A phenylalanine in a loop of the target, a (2Fe-2S) ferredoxin domain-containing protein from Proteocatella, lay against both chains of the starting antibody Fv. Structures and outcomes here were computed rather than measured, so every verdict on binding rests on a prediction of interface quality.

Target: MVEVVICVGSSCHMKGSYRVVQTFKEMAQEHGVSDKINIKASFCMKNCVNGISTSVDGQLISGVNISNAPDRFLEFILPKAVSDNS

Starting Fv: VH: QVQLVQSGAEVKKPGASVKVSCKASGYDFLYHPMHWVRQAPGQRLEWMGWIISILDQTKYSQKFQGRVTITRDTSASTAYMELSSLRSEDTAVYYCAGPDDDENKGIGMAYWGQGTLVTVSS VL: DIQMTQSPSTLSASVGDRVTITCRASQSIDDDLAWYQQKPGKAPKLLIYDASSLQSGVPSRFSGSGSGTEFTLTISSLQPDDFATYYCQQDLEEPLTFGQGTKVEIK

Predicted complex (target, then binder):
Amino acid sequence: MVEVVICVGSSCHMKGSYRVVQTFKEMAQEHGVSDKINIKASFCMKNCVNGISTSVDGQLISGVNISNAPDRFLEFILPKAVSDNS
Amino acid sequence: QVQLVQSGAEVKKPGASVKVSCKASGYDFLYHPMHWVRQAPGQRLEWMGWIISILDQTKYSQKFQGRVTITRDTSASTAYMELSSLRSEDTAVYYCAGPDDDENKGIGMAYWGQGTLVTVSS
Amino acid sequence: DIQMTQSPSTLSASVGDRVTITCRASQSIDDDLAWYQQKPGKAPKLLIYDASSLQSGVPSRFSGSGSGTEFTLTISSLQPDDFATYYCQQDLEEPLTFGQGTKVEIK
Repeated sequence: MVEVVICVGSSCHMKGSYRVVQTFKEMAQEHGVSDKINIKASFCMKNCVNGISTSVDGQLISGVNISNAPDRFLEFILPKAVSDNS
Repeated sequence: QVQLVQSGAEVKKPGASVKVSCKASGYDFLYHPMHWVRQAPGQRLEWMGWIISILDQTKYSQKFQGRVTITRDTSASTAYMELSSLRSEDTAVYYCAGPDDDENKGIGMAYWGQGTLVTVSS
Repeated sequence: DIQMTQSPSTLSASVGDRVTITCRASQSIDDDLAWYQQKPGKAPKLLIYDASSLQSGVPSRFSGSGSGTEFTLTISSLQPDDFATYYCQQDLEEPLTFGQGTKVEIK
């Protein structure tokens, strides 16, 4: 199970964090990995300077925003989701 | 137009449980948190927790951890707050509240239910 | 938990007065502060979000300022509709916490 945590605090909300949540949920469904990914929200993740604070299995990933969320999913989330039971 | 409509007032005995409902209409119930906030007579507002419906994720104030359960029925756009092991100090007005769903607004609680008075007395 | 402390607890004023209410946070909350108005028997009404942004439908006589640990709500010319209790609230982190309130009364 890949754990994805997305900041929904005020700064990240203004940057479109719920749009990123929606994109990740939709892409997990499109790629057939919804049951491999657990998406959670958090208010204070600290480090909102470089986009929407997002972590994958406890590691912060850089520069997430509305426009690049699909690429960040493909780069950091999908590979872990497809390899989870190996 | 956004409406948050809560269930009616309740009178309970100590040790009982209460479940308050909050039905949202005209509001993005799925992706935005729904908060529960209470106010005892003459006291400040007190945050109890929130739920984000699409994630089925809750967060509770530590004060209420173990006694509060927040749930939802996504198809009915309704959130629920259940408080167990009631005491006289739980007598309060209980509100549901949520942020403006406009992405250019902050997360301040822009929409509030009308409140539900829960009275706990023997 | 982040404590929110308001001053004064009660304020007596006349219509037309400039009213200032202060809110202090026990640690920096940047600009993650909201102000609410509440009248007896009614739900709170959001006035200000993000310390200084005016909520839609709120009269322009309300303004907010501050960042970090000290914040103010100002009513530039008090109107009869403004006699109420005002609360600040931080939304930086859980648990979300409110100030104890400031009651604005007719002098």

That phenylalanine was Phe43. Antibody residues carry H: or L: for the heavy or light chain and are numbered sequentially along each; unprefixed residues are the target's. Each round was compared with the running best, initially the starting Fv.

Round 1 combined H:Trp50→Phe and H:Ile107→Leu. The tryptophan had touched Phe43, and the isoleucine Gly9, Ser10, His13 and Phe43. Predicted affinity was lower. Both replacements kept those partners, and H:Leu107 added a backbone hydrogen bond to Ser10, so the contacts did not explain the decline.

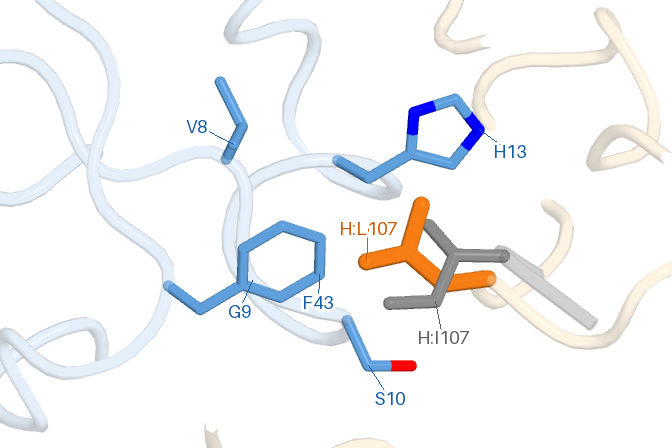
H:Ile107→Leu beside Ser10, His13 and Phe43, with the old side chain gray, the new one orange and the target blue. Each close-up shows one of several predicted models, with close polar atoms joined by dashes; some don't hold up in repeat predictions, and the text doesn't count them.

Round 2 tried H:Tyr31→Val in CDR-H1, where the ring had rested on Val21 and Gln22. The score hardly moved. Valine touched Tyr18 and Gln22, suggesting that the ring was dispensable, but the running best stayed.

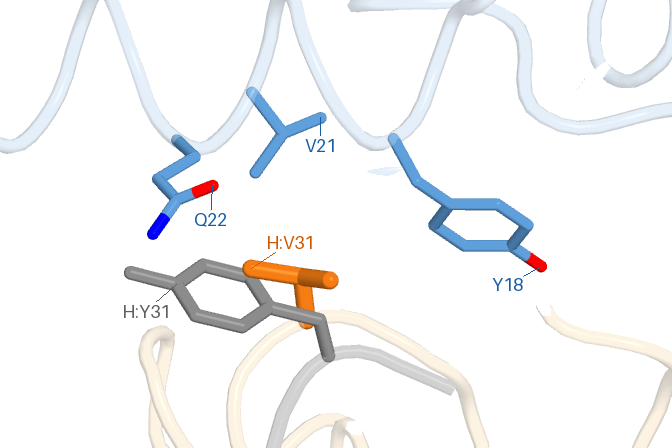
H:Tyr31→Val with Tyr18, Val21 and Gln22.

Round 3 enlarged that same ring with H:Tyr31→Trp. The calculation showed no real preference. Tryptophan touched only Gln22, so extra bulk apparently found little use.

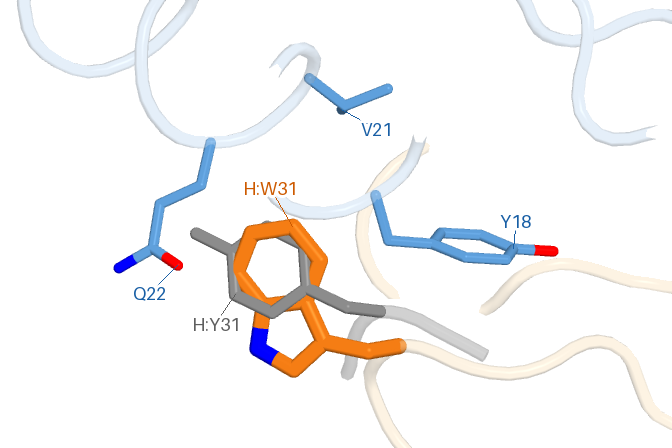
H:Tyr31→Trp near Tyr18, Val21 and Gln22.

Round 4 paired H:Ile52→Arg with L:Leu92→Gln. The isoleucine had grazed Ala41, and the leucine Phe43 and Cys44. The variant was far inferior by the score. No reliable pose emerged; polar side chains may have suited these largely nonpolar neighbors poorly.

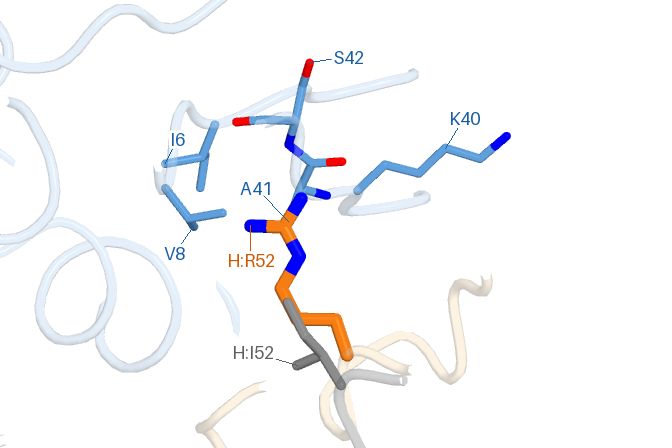
H:Ile52→Arg, superimposed on the earlier design's pose, near Val8, Lys40 and Ala41.

Round 5 made H:Gln57→Trp and H:Lys105→His. The glutamine had lain against Lys40 and Ala41, hydrogen-bonding to the latter's backbone, while the lysine had a backbone hydrogen bond to His13. Predicted affinity was much lower. The pose was uncertain, though losing glutamine's bond to the target strand was one plausible cause.

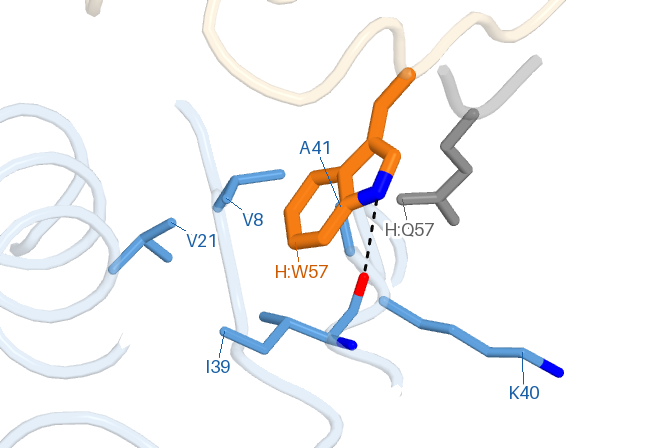
H:Gln57→Trp beside Ile39, Lys40 and Ala41.

Round 6 tested L:Asp91→Gln, at a CDR-L3 position that only brushed Ser10 and Phe43. It performed about equally in silico and was not kept. Glutamine barely reached Phe43, and the lost charge seemed to matter little.

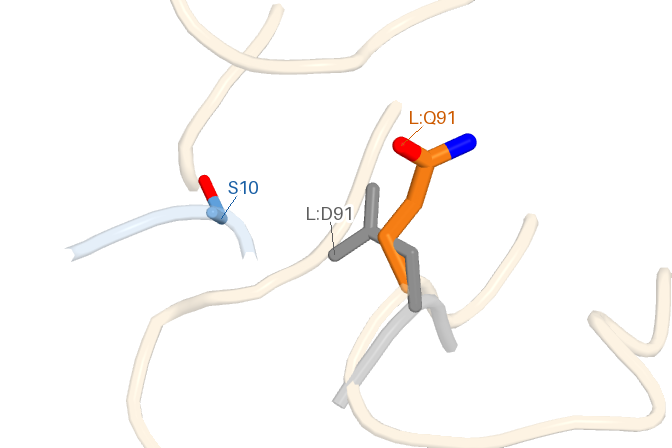
L:Asp91→Gln near Ser10.

Round 7 joined H:Leu55→Phe to L:Leu92→Ile. The first leucine had packed against Ile39 and Lys40; the second had skimmed Phe43 and Cys44. The calculation disfavored the pair. With no dependable pose, crowding by the new ring remained only a guess.

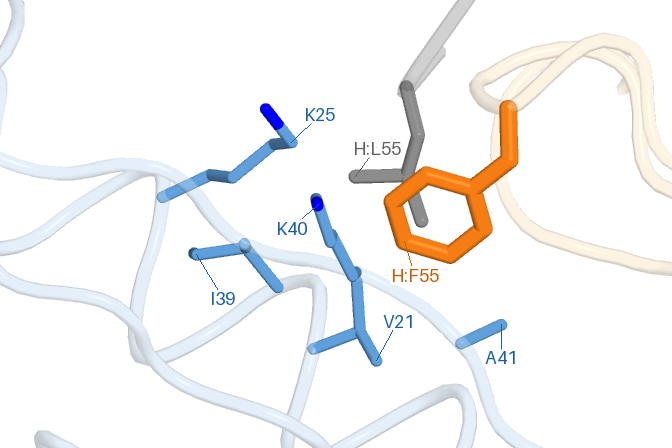
H:Leu55→Phe among Val21, Lys25, Ile39 and Lys40.

Round 8 introduced H:Pro33→Ile, replacing a CDR-H1 residue with no consistent target contact. It outperformed the running best in silico and took its place. Isoleucine reached Phe43, while H:Tyr31 gained Tyr18 and H:Ile52 gained Val8. The branched side chain probably buried more of the exposed ring, and removing proline may also have let the loop settle.

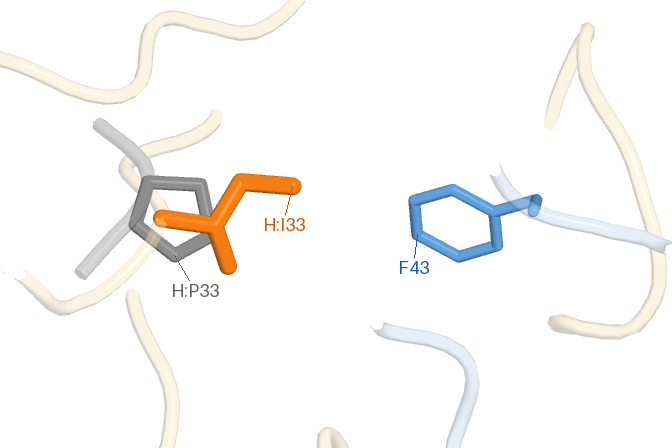
H:Pro33→Ile next to Phe43.

Round 9 combined H:Tyr31→Val with H:His32→Tyr. The old tyrosine now touched Tyr18, Val21 and Gln22, and the histidine only Tyr18. Predicted affinity was higher, and both swaps were carried forward. H:Val31 retained Tyr18 and Gln22; H:Tyr32 spanned His13, Tyr18 and Arg19, hydrogen-bonding to the last. H:Asp28 also gained a salt bridge to Arg19. Because valine alone had been neutral in an earlier background, the larger ring at H:32 was the likelier contributor.

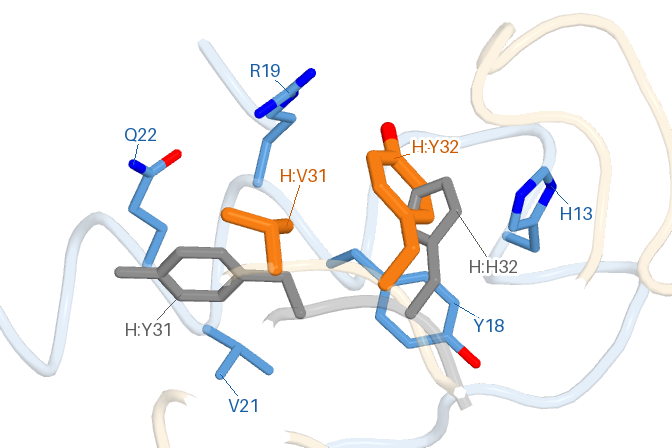
H:Tyr31→Val and H:His32→Tyr with His13, Tyr18, Arg19 and Gln22.

Round 10 shortened two CDR-H3 residues through H:Glu103→Asp and H:Ile107→Ser. The glutamate had touched Gly16 and formed a salt bridge with Arg19. The isoleucine had covered Gly9, Ser10, His13 and Phe43, with a backbone hydrogen bond to Ser10. The result was superior by the score and became the running best. Aspartate preserved the bridge, serine kept only Ser10 and its bond, and H:Pro99 met His13. Smaller side chains perhaps let the loop seat better, though neither swap was tested alone.

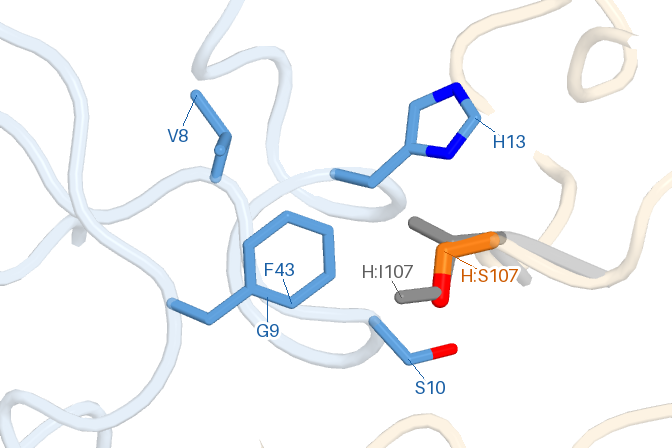
H:Ile107→Ser beside Gly9, Ser10, His13 and Phe43.

Round 11 made H:Asp100→Phe and L:Leu92→Met. The aspartate had a backbone hydrogen bond to His13, and the leucine lay just within reach of Phe43 and Cys44. This variant underperformed in silico. Phenylalanine found no stable partner, and methionine stayed peripheral. The H:Asp103 salt bridge and the H:Lys105 bond to His13 also disappeared, suggesting a disturbed CDR-H3.

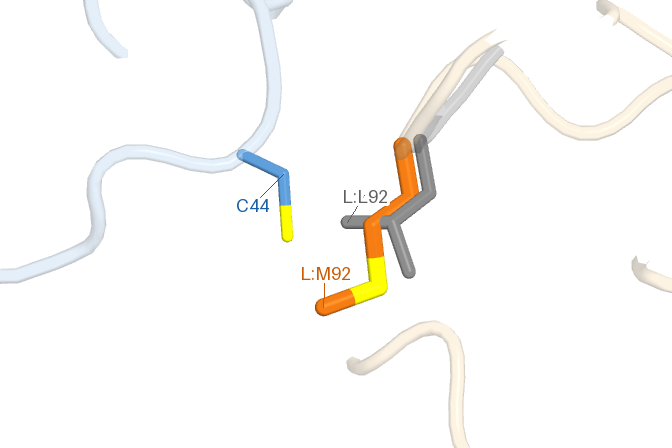
L:Leu92→Met near Cys44.

Round 12 paired H:Tyr32→Gln with L:Asp50→Asn. The tyrosine had leaned on Tyr18 and hydrogen-bonded to Arg19; the aspartate had bonded to Ser10. Predicted affinity fell. Asparagine kept the Ser10 bond. Glutamine touched Tyr18 and bonded to His13 but left Arg19, while H:Val31 and H:Ile33 lost Tyr18. The ring may have supported packing throughout CDR-H1.

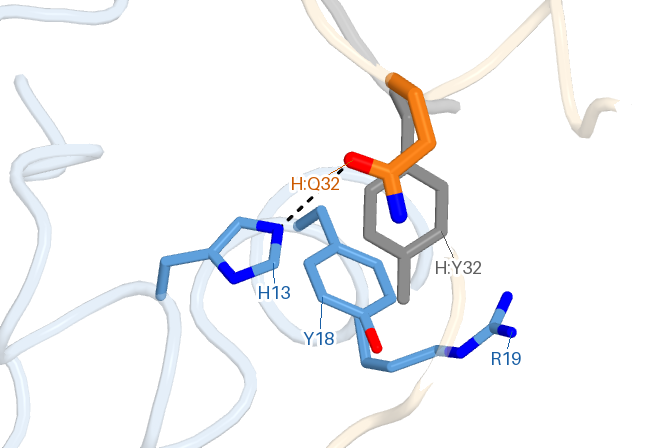
H:Tyr32→Gln with His13, Tyr18 and Arg19.

Round 13 tried H:Gln57→Arg and L:Leu92→Val, replacing the partner of Lys40 and the Ala41 backbone, and the leucine bordering Phe43 and Cys44. The calculation strongly disfavored it. Valine remained marginal. Arginine bonded to Asn38 and the Ile39 backbone instead of Ala41, and brought positive charge close to Lys40. Repulsion and the lost bond probably outweighed the new contacts.

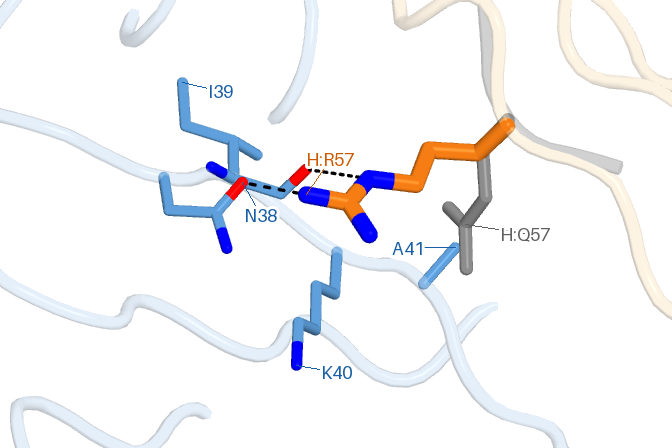
H:Gln57→Arg beside Asn38, Ile39, Lys40 and Ala41.

Round 14 combined H:Tyr32→Asn and H:Leu55→Ile. The tyrosine had engaged Tyr18 and Arg19, and the leucine by now reached Val21, Lys25, Ile39 and Lys40. The pair underperformed badly in silico. Asparagine scarcely met Tyr18, and isoleucine held only Ile39 and Lys40. Both had retreated from the helix, so either could have been costly.

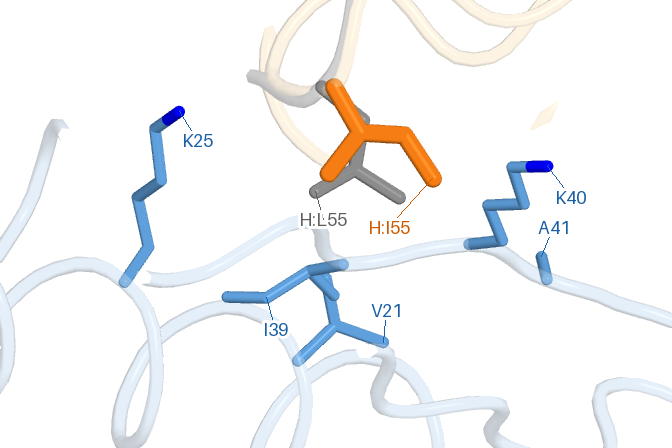
H:Leu55→Ile among Val21, Lys25, Ile39 and Lys40.

Round 15 made the single swap H:Val31→Glu, where valine had sat against Tyr18 and Gln22. Predicted affinity was far lower. Glutamate kept Gln22 and formed a salt bridge to Arg19 but left Tyr18, and H:Tyr32 stopped packing against Arg19. Valine, tyrosine and tryptophan had all been tolerated, so charge was the likely problem, especially with H:Asp28 and H:Asp103 already paired with that arginine.

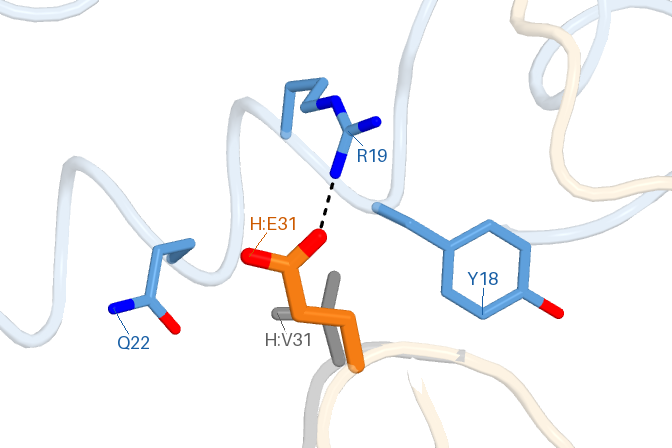
H:Val31→Glu with Tyr18, Arg19 and Gln22.

Round 16 introduced H:Ile54→Gln and H:Gly106→Leu. The isoleucine had contacted Gln22 and Lys25, and the glycine's backbone had bonded to His13. The design was inferior by the score. Glutamine made hydrogen bonds to Tyr18 and Lys25, and leucine touched Lys15 and Tyr18. However, H:Pro99, H:Asp100 and H:106 all lost His13, perhaps because leucine reshaped the loop.

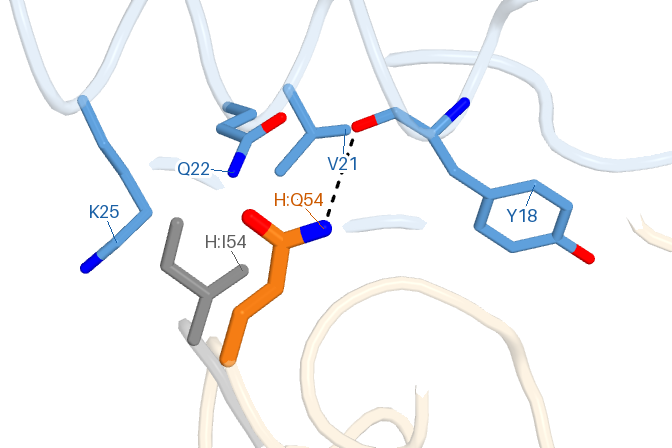
H:Ile54→Gln near Tyr18, Val21, Gln22 and Lys25.

Round 17 paired H:Tyr32→Phe with L:Asp91→Leu. The tyrosine had packed against Tyr18 and Arg19, bonding to the latter, while the aspartate had only grazed Ser10 and Phe43. The calculation favored the pair, which became the running best. Phenylalanine gave up the hydrogen bond but touched His13, Tyr18 and Arg19; leucine barely met Phe43. Backbone hydrogen bonds appeared from H:Asp102 to His13 and from H:Lys105 to Met14. A snugger CDR-H3 may have helped, but credit could not be divided between the swaps.

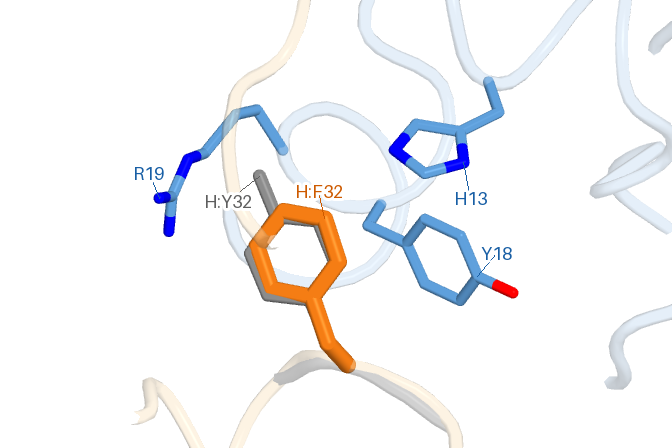
H:Tyr32→Phe with His13, Tyr18 and Arg19.

Round 18 tried H:Phe32→Tyr and H:Asn104→Arg. The ring had contacted His13, Tyr18 and Arg19, and the asparagine had just brushed Met14. Predicted affinity was essentially unchanged, so the running best stayed. Tyrosine regained the Arg19 bond, arginine hardly touched Met14, and the two recent backbone bonds vanished. The ring seemed to matter more than its hydroxyl.

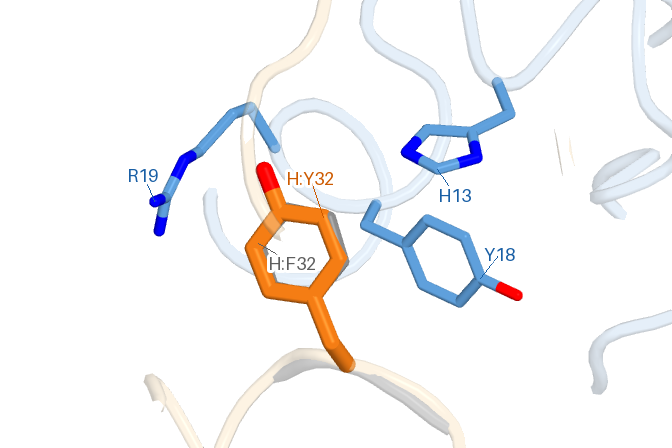
H:Phe32→Tyr beside His13, Tyr18 and Arg19.

The best design overall came from round 17 and was far superior to the start by the score, with a confidently predicted interface. It carried H:Tyr31→Val, H:His32→Phe, H:Pro33→Ile, H:Glu103→Asp, H:Ile107→Ser and L:Asp91→Leu.

Final Fv: VH: QVQLVQSGAEVKKPGASVKVSCKASGYDFLVFIMHWVRQAPGQRLEWMGWIISILDQTKYSQKFQGRVTITRDTSASTAYMELSSLRSEDTAVYYCAGPDDDDNKGSGMAYWGQGTLVTVSS VL: DIQMTQSPSTLSASVGDRVTITCRASQSIDDDLAWYQQKPGKAPKLLIYDASSLQSGVPSRFSGSGSGTEFTLTISSLQPDDFATYYCQQLLEEPLTFGQGTKVEIK

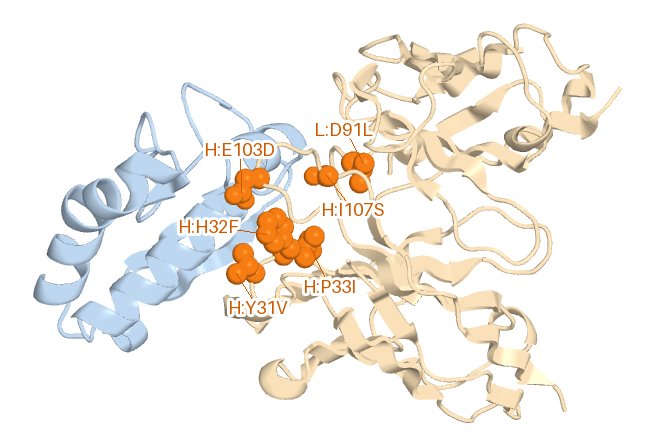
The final complex, with the target pale blue, the antibody pale orange and side chains that differ from the start as orange spheres.

The predictions favored nonpolar packing around Phe43, supplied by H:Ile33, H:Trp50 and L:Leu96, and an aromatic ring at H:32 against His13, Tyr18 and Arg19. Arg19 was paired with acids at H:28 and H:103, while H:31 did best uncharged. The favored designs kept leucine at H:55 between helix and strand, and glutamine at H:57 bonded to the Ala41 backbone. In CDR-H3 they retained H:Asp100 and H:Gly106, with backbone bonds to His13, and placed a small serine at H:107 against Ser10.

The calculation disfavored a further acid at H:31 and, in paired swaps where blame was less certain, amides at H:32, arginine at H:52, positive charge or bulk at H:57 beside Lys40, and large hydrophobic residues at H:100 or H:106. New hydrogen bonds and salt bridges did not reliably raise predicted affinity when they displaced existing contacts.